# Fitting a minibinder to a Xanthomonadales N-acetyltransferase

The binding site on this N-acetyltransferase from Xanthomonadales poses a mixed chemical problem. Aromatic rings lie among acidic and basic side chains and stretches of accessible backbone. A binder has to cover the oily surfaces while offering partners to the polar groups it takes out of water.

Every structure and every verdict on binding here comes from computed predictions, not from measurement.

Target sequence: MHTVDLFPHTFAGLRLRALRLDDLDAFHAYRRDPAVARFQGWPPMDRPACEAFLREQAGHDALVPDGWRQLAIARAADDVLIGDVGLWLSADATQIEFGLSITPGAQGQGHGTACVRGLLARLACIPSLREIQAASDLRNLPCLALLQRAGMTPSHRREDEYKGEWCVEQVFVTRLDPHRPALADPTPSD

Starting binder: MKKELLKKFFKAVFRAWWNGEITFLEARDILEEAKDNADPEDRELLKAYIHELHRAHSISFER

In silico complex, binder last:
């Protein structure tokens, strides 16, 4: 199942890496923001909640079969956290679901699209992987456009009542060729 | 039905998390404990609810 060491991974001026306790100030800054949470699946987090979450996640970048892993999205130049991504891996390693959050100060600069594109390319290195999914609230037009720009395709919609209101999400997918060549990590300096 | 009781249980835990009464980790731990103590059919449904909680915590953003 784990045939490639996927993270940390640097691309397009971004780095996907394990979360760290010293990410706390940056993580709390956007996770506390109600404007960020409006179409997110999570409520604003206070600082003790952020610290507890980071303590649990810190130092872990391996995907978890039948489980979730949260990673940092950092600027490559200075390793400063600008967001986070959650990744769920199915027990048989054929499916991944993901979601991400980007700090408001880094939005509108193409970081979200670049992050999704690089993430999709990196996850394709998992030989068993067949399908990658992401979902967004139908009202979150920038996120829908971002997923589409990154090359994902709309698949189906999910509806349920939670958060005290009726929510409709658009699910996007990328399907991977089961016969695609296995990729060794390129060594461009070689 | 047992399914309906599990759905109400999940919605109560989710609402408590959403309203800030408990943290994500507390909500997850409550659901995981219920899953660990459940029979096989209920366990699969609780796994789906735990997945939904994680999805909500991990999804998604840009303004």
């Amino acid at each position: 199942m784990h045939t490639v060491d996927l993270f940390p991974h640097t691309f397009a001026g971004l780095r996907l890496r394990a979360l760290r306790l010293d990410d706390l100030d940056a993580f709390h800054a956007y996770r506390r923001d109600p404007a960020v949470a409006r179409f997110q699946g999570w409520p604003p987090m206070d600082r003790p909640a952020c610290e507890a979450f980071l303590r649990e996640q810190a130092g872990h970048d391996a995907l978890v079969p039948d489980g979730w892993r949260q990673l940092a999205i950092a600027r490559a130049a200075d390793d400063v956290l600008i967001g986070d991504v959650g990744l769920w891996l199915s027990a048989d390693a054929t499916q991944i679901e993901f979601g991400l959050s980007i700090t408001p100060g880094a939005q509108g600069q193409g970081h979200g699209t670049a992050c999704v594109r690089g993430l999709l390319a990196r996850l394709a290195c998992i030989p068993s992987l067949r399908e990658i999914q992401a979902a967004s609230d139908l009202r979150n037009l920038p996120c829908l456009a971002l997923l589409q720009r990154a090359g994902m395709t709309p698949s189906h919609r999910r509806e349920d009542e939670y958060k005290g209101e009726w929510c409709v999400e658009q699910v996007f997918v990328t399907r991977l060729d089961p016969h695609r060549p296995a990729l060794a990590d390129p060594t461009p300096s070689d | 039905m047992k399914k309906e009781l599990l759905k109400k249980f999940f919605k109560a835990v989710f609402r408590a998390w959403w309203n800030g009464e408990i943290t994500f980790l507390e909500a997850r731990d409550i659901l995981e404990e219920a899953k660990d103590n459940a029979d096989p059919e209920d366990r699969e449904l609780l796994k789906a609810y735990i997945h939904e909680l994680h999805r909500a915590h991990s999804i998604s953003f840009e303004r």

The binder has 63 residues, forming three helices and a short tail. Each variant makes substitutions in the running best, initially this starting design, and is compared with it.

## 1. Position 63

Changing arginine 63 to serine, at the tip of the tail, is predicted to be neutral. Arginine hydrogen-bonds to the backbone of target Ala35 and Val36, but lies near the target's similarly charged Arg38. Serine rests on target Pro142 instead, while binder Ile59 gains contacts along a target strand. Gains and losses may cancel, and the starting design stays.

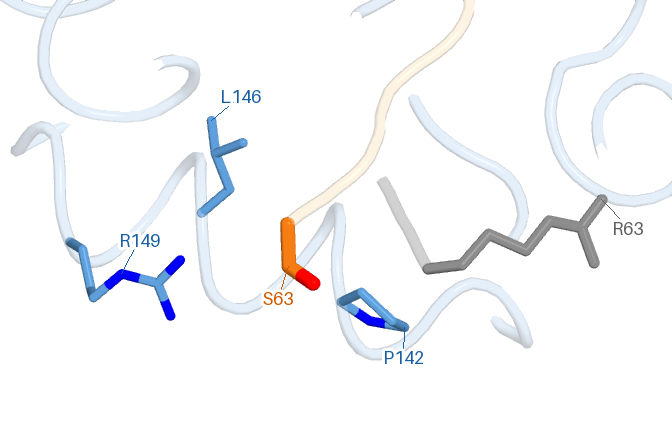
Arginine 63 (gray) to serine (orange) near target Pro142 and Leu146 (blue), with the old binder laid onto the new pose. Only one of the repeated predictions is pictured each time, with dashes for its possible hydrogen bonds; the text follows the consensus of the predictions, so the two can differ.

## 2. Position 61

Phenylalanine 61 to methionine, also in the tail, comes out level in the prediction and is not kept. Both side chains touch target Leu100, but methionine trades the target's Ser101, Asn140 and Leu146 for Cys143 and Leu147. One hydrophobic group seems to serve about as well as the other.

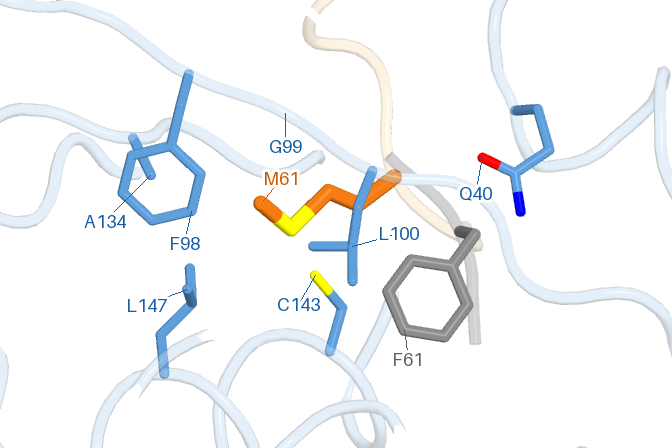
Phenylalanine 61 to methionine, with target Leu100, Cys143 and Leu147.

## 3. Position 54

Histidine 54 to asparagine, in helix 3, leaves predicted binding about the same. Either residue lies against target Trp68, suggesting that this contact does not require a ring. Histidine stays.

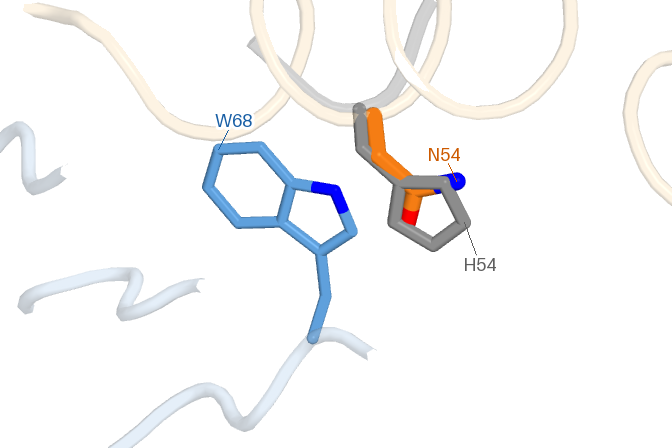
Histidine 54 to asparagine, beside target Trp68.

## 4. Position 28

Arginine 28 to proline is predicted to be deleterious and is dropped. The arginine reaches from helix 2 to form a salt bridge with target Glu56. The variant cannot be placed reliably, so its contacts are unknown. Proline lacks both the charge and the backbone NH that a helix uses for hydrogen bonding, and either loss could matter.

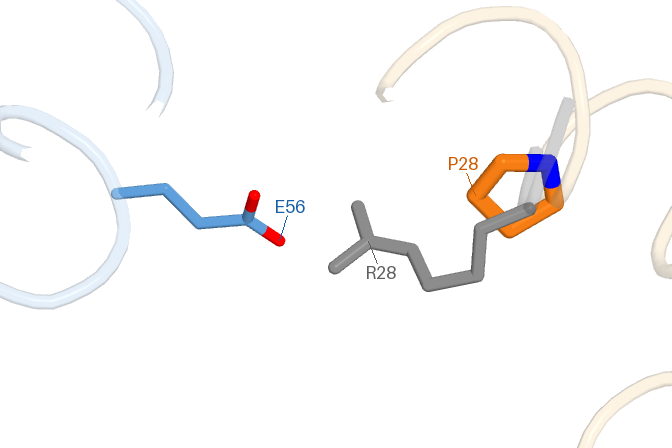
Arginine 28 to proline, with target Glu56.

## 5. Position 25

With leucine 25 changed to valine, the design is less likely to bind, by the model. Leucine, in helix 2, nestles against target Ala52 and Phe53. The variant's pose is uncertain, but valine is shorter and, being branched near the backbone, less suited to a helix. The starting design remains the running best.

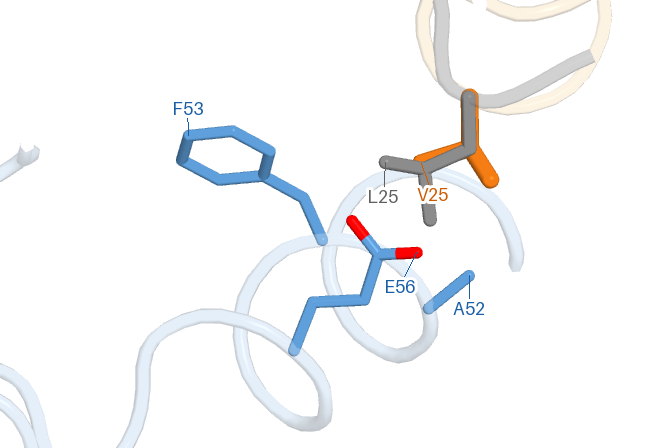
Leucine 25 to valine, with target Ala52, Phe53 and Glu56.

## 6. Position 18

Tryptophan 18 to arginine, in helix 1, comes out ahead in the prediction and becomes the running best. Tryptophan covers the target's Gly41 to Pro43 loop and Lys163, whereas arginine only grazes that region. These thinner contacts do not explain the gain. A new salt bridge elsewhere, between binder Lys7 and target Glu161, may contribute.

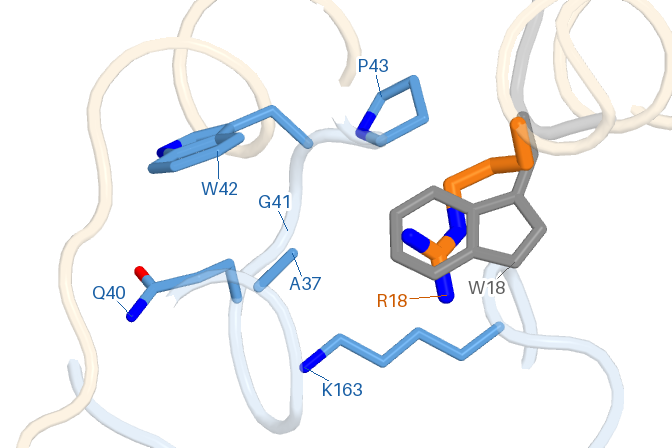
Tryptophan 18 to arginine, with target Gln40, Gly41, Trp42, Pro43 and Lys163.

## 7. Positions 18 and 51

Arginine 18 to lysine together with histidine 51 to phenylalanine is predicted to be strongly deleterious, and neither is kept. Binder His51, in helix 3, sits against target Trp68 and Trp88 and hydrogen-bonds to target Glu97. Phenylalanine cannot make that bond, while lysine preserves the charge at 18. This casts suspicion on position 51, but with paired substitutions and no trustworthy pose, the cause stays open.

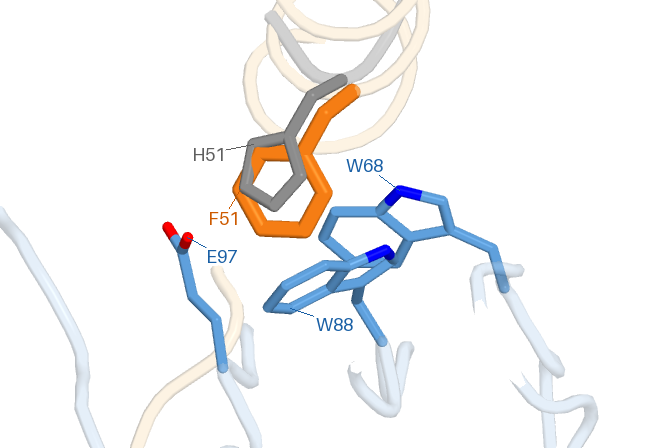
Histidine 51 to phenylalanine near target Trp68, Trp88 and Glu97, with the variant laid onto the earlier design's pose.

## 8. Positions 18 and 25

Combining arginine 18 to threonine with leucine 25 to lysine puts the variant far behind in the prediction, and it is discarded. The model finds no dependable arrangement for the complex. Threonine may fall short of the target loop that arginine skims, and lysine brings a charge to the nonpolar patch at target Ala52 and Phe53. Their effects cannot be separated.

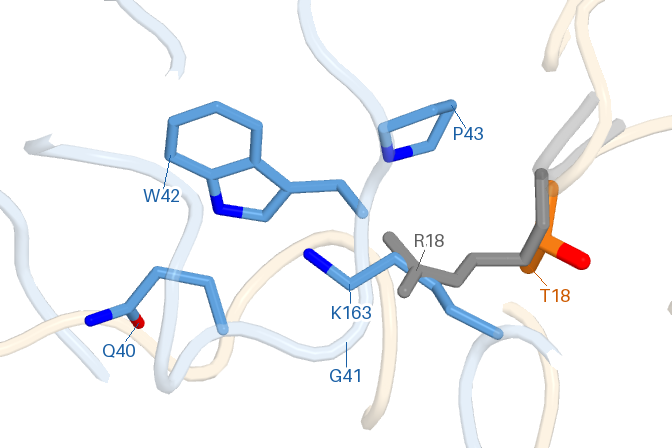
Arginine 18 to threonine, with target Gln40, Gly41, Pro43 and Lys163.

## 9. Position 57

Histidine 57 to phenylalanine, near the end of helix 3, is predicted to be beneficial and is carried forward. The backbone hydrogen bond to target Arg31 survives, as does packing with target Met45 and Phe53. The new ring also presses against the target's Arg31 and Gln70. A slightly larger, more hydrophobic ring probably fills this pocket better.

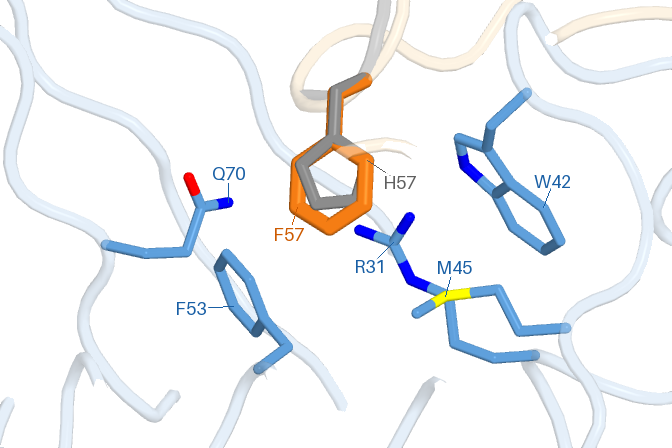
Histidine 57 to phenylalanine, among target Arg31, Met45, Phe53 and Gln70.

## 10. Positions 25 and 61

Leucine 25 to valine with phenylalanine 61 to isoleucine comes out behind in the prediction, so both are left out. Valine only brushes target Ala52 and Phe53, where leucine fits closely. Binder Phe61, by now in faint contact with target Gln40 and Asn140, gives way to an isoleucine against target Val36. Valine is the likelier culprit, since it is also unfavorable alone in variant 5.

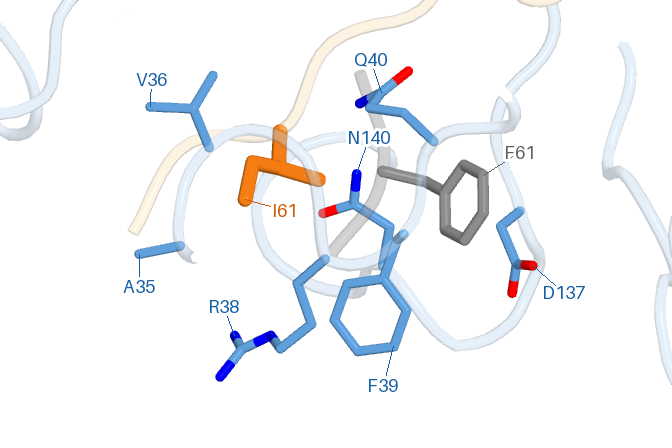
Phenylalanine 61 to isoleucine, with target Val36, Gln40 and Asn140.

## 11. Position 55

Arginine 55 to glutamine makes the design much less likely to bind, by the model, and is rejected. This helix 3 arginine lies against target Trp68 and forms a salt bridge with target Glu97, despite the nearby positive charge of target Arg158. No reliable pose emerges for the shorter, uncharged glutamine. Losing the salt bridge and packing plausibly costs more than easing the repulsion saves.

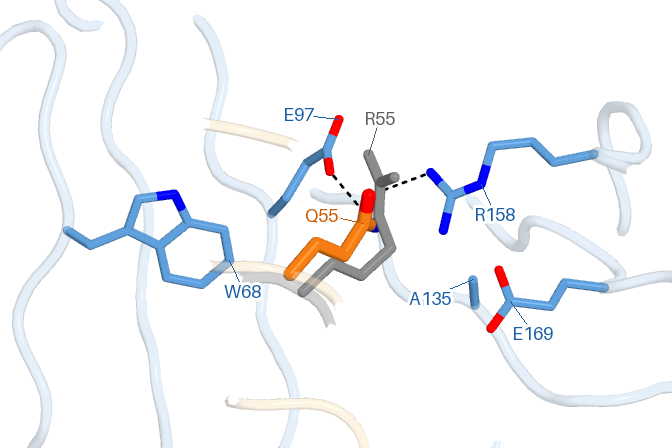
Arginine 55 to glutamine, with target Trp68, Glu97 and Arg158.

## 12. Position 59

Isoleucine 59 to serine, at the base of the tail, is predicted to be beneficial and joins the running best. Isoleucine makes only glancing contacts with the target's loop and strands. Serine hydrogen-bonds to target Gln40 and the backbone of target Gly41, while its own backbone bonds to target Ser101. Binder Arg18 also gains a bond to that glycine. A small hydroxyl-bearing residue appears to suit these polar surroundings.

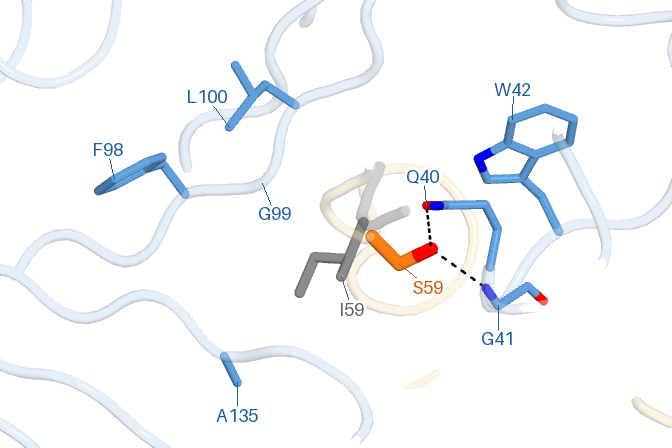
Isoleucine 59 to serine, with target Gln40, Gly41 and Trp42.

## 13. Position 57

Phenylalanine 57 to valine falls far behind in the prediction, so phenylalanine stays. Valine keeps the backbone bond to target Arg31 and still touches target Phe53, but loses packing with the target's Arg31, Met45 and Gln70. Binder Leu25 also slips off that Phe53. Together with variant 9, this suggests that the pocket needs bulk as well as hydrophobicity.

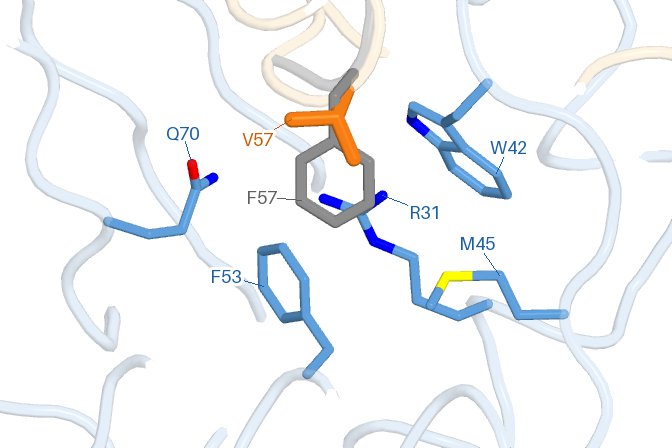
Phenylalanine 57 to valine, among target Arg31, Met45, Phe53 and Gln70.

## 14. Positions 61 and 62

With phenylalanine 61 to glycine and glutamate 62 to glycine, the design is more likely to bind, by the model, and both are kept. Position 61 gives up its current contact with target Gln107 but retains a backbone hydrogen bond to target Leu100. Position 62, previously in marginal contact, gains a backbone bond to target Cys143. Glycine's flexibility may let the tail settle against the target backbone, though neither substitution can be credited alone.

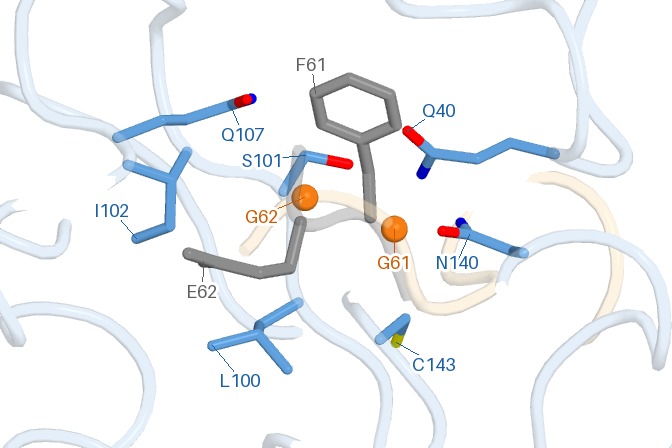
Phenylalanine 61 and glutamate 62 to glycine, with target Leu100, Gln107 and Cys143.

## 15. Position 58

Serine 58 to alanine, at the end of helix 3, is predicted to be neutral and is not adopted. Alanine stays against target Trp68, loses the hydrogen bond to target Gln70 and picks up contact with target Gly86. The exchange appears roughly even.

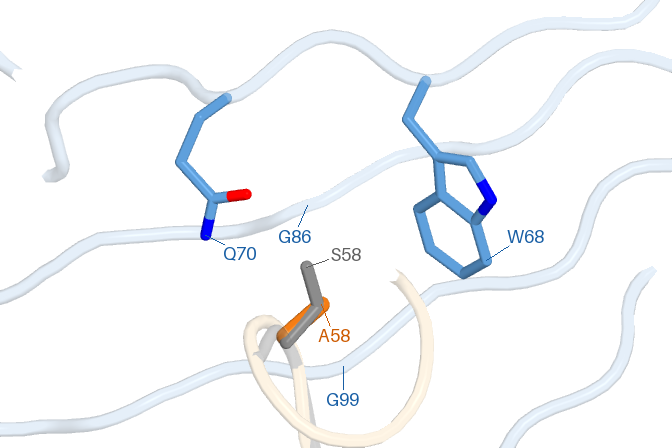
Serine 58 to alanine, with target Trp68, Gln70 and Gly86.

## 16. Position 63

Arginine 63 to serine, now in the glycine-rich tail, again makes little predicted difference, and arginine remains. Serine keeps contact with target Pro142 but loses target Gln107 and a backbone bond to target Gly108. The terminal side chain seems to contribute little in either setting.

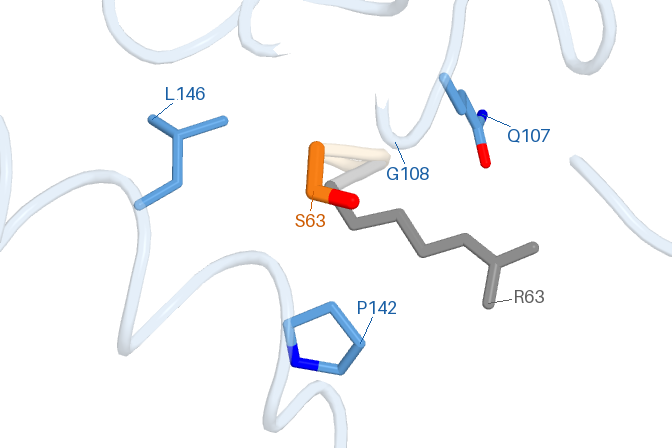
Arginine 63 to serine, with target Gln107, Gly108 and Pro142.

## 17. Position 52

Glutamate 52 to aspartate, in helix 3, comes out level in the prediction and is not retained. Both residues touch target Tyr162. Aspartate adds a hydrogen bond to it and avoids glutamate's close approach to the negative target Asp160. That looks favorable locally, so these contacts do not explain the flat result.

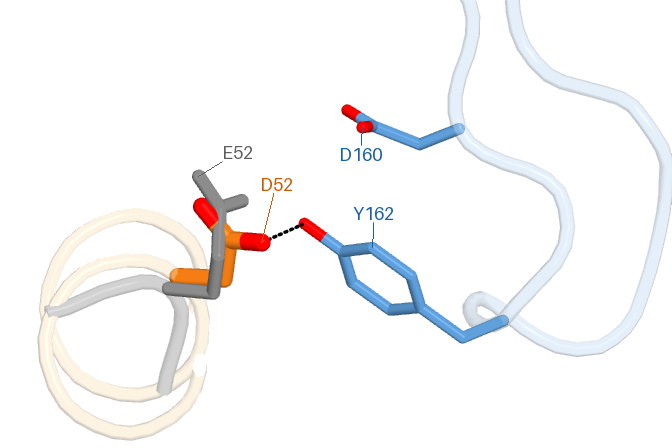
Glutamate 52 to aspartate, with target Asp160 and Tyr162.

## 18. Positions 52 and 58

Pairing glutamate 52 to aspartate with serine 58 to alanine is predicted to be neutral, leaving the running best unchanged. Aspartate again bonds to target Tyr162. Alanine again trades target Gln70 for Gly86, and adds a backbone bond to target Leu100. The substitutions show no more benefit together than apart.

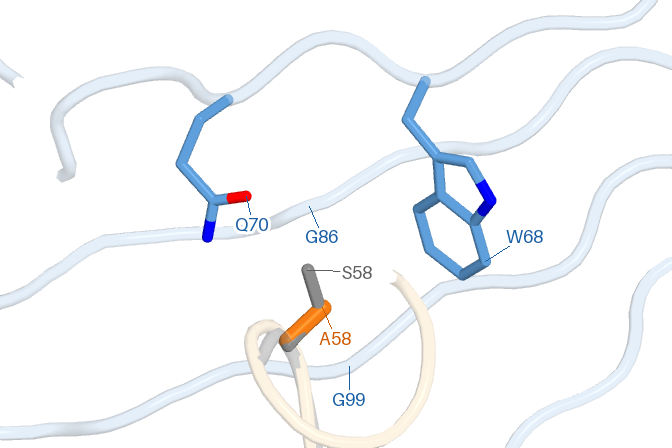
Serine 58 to alanine in the paired variant, with target Trp68, Gln70 and Gly86.

## The overall best design

Variant 14 is the overall best, far ahead of the starting design in the prediction and with a confidently modelled interface. It carries tryptophan 18 to arginine, histidine 57 to phenylalanine, isoleucine 59 to serine, phenylalanine 61 to glycine and glutamate 62 to glycine.

Final sequence: MKKELLKKFFKAVFRAWRNGEITFLEARDILEEAKDNADPEDRELLKAYIHELHRAFSSSGGR

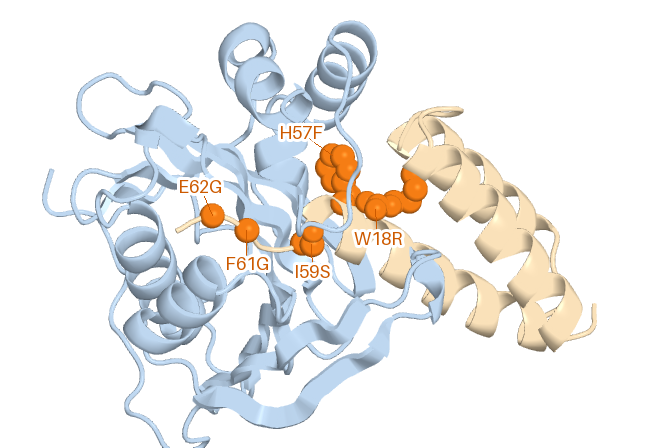
The final complex, with the target pale blue, the binder pale orange and side chains that differ from the start as orange spheres.

## What this target wants

The predictions favor an interface centered on helix 3, with a large hydrophobic ring at binder position 57 against target Met45 and Phe53, and arginine at 55 paired with target Glu97. Binder His51 bonds to the same glutamate and is probably worth keeping, though it is never changed alone. On helix 2, they favor leucine at 25 against target Ala52 and Phe53, and arginine at 28 facing target Glu56, although proline is the only alternative tried there. On helix 1, arginine is preferred to tryptophan at 18.

In the tail, the predictions favor small residues that allow hydrogen bonding: serine at 59 beside target Gln40 and Gly41, and the glycine pair at 61 and 62. Binder positions 52, 54, 58 and 63 tolerate the substitutions tried. The changes to avoid, by the model, are shrinking 25 or 57 to valine, removing the charge at 55 and putting proline into helix 2.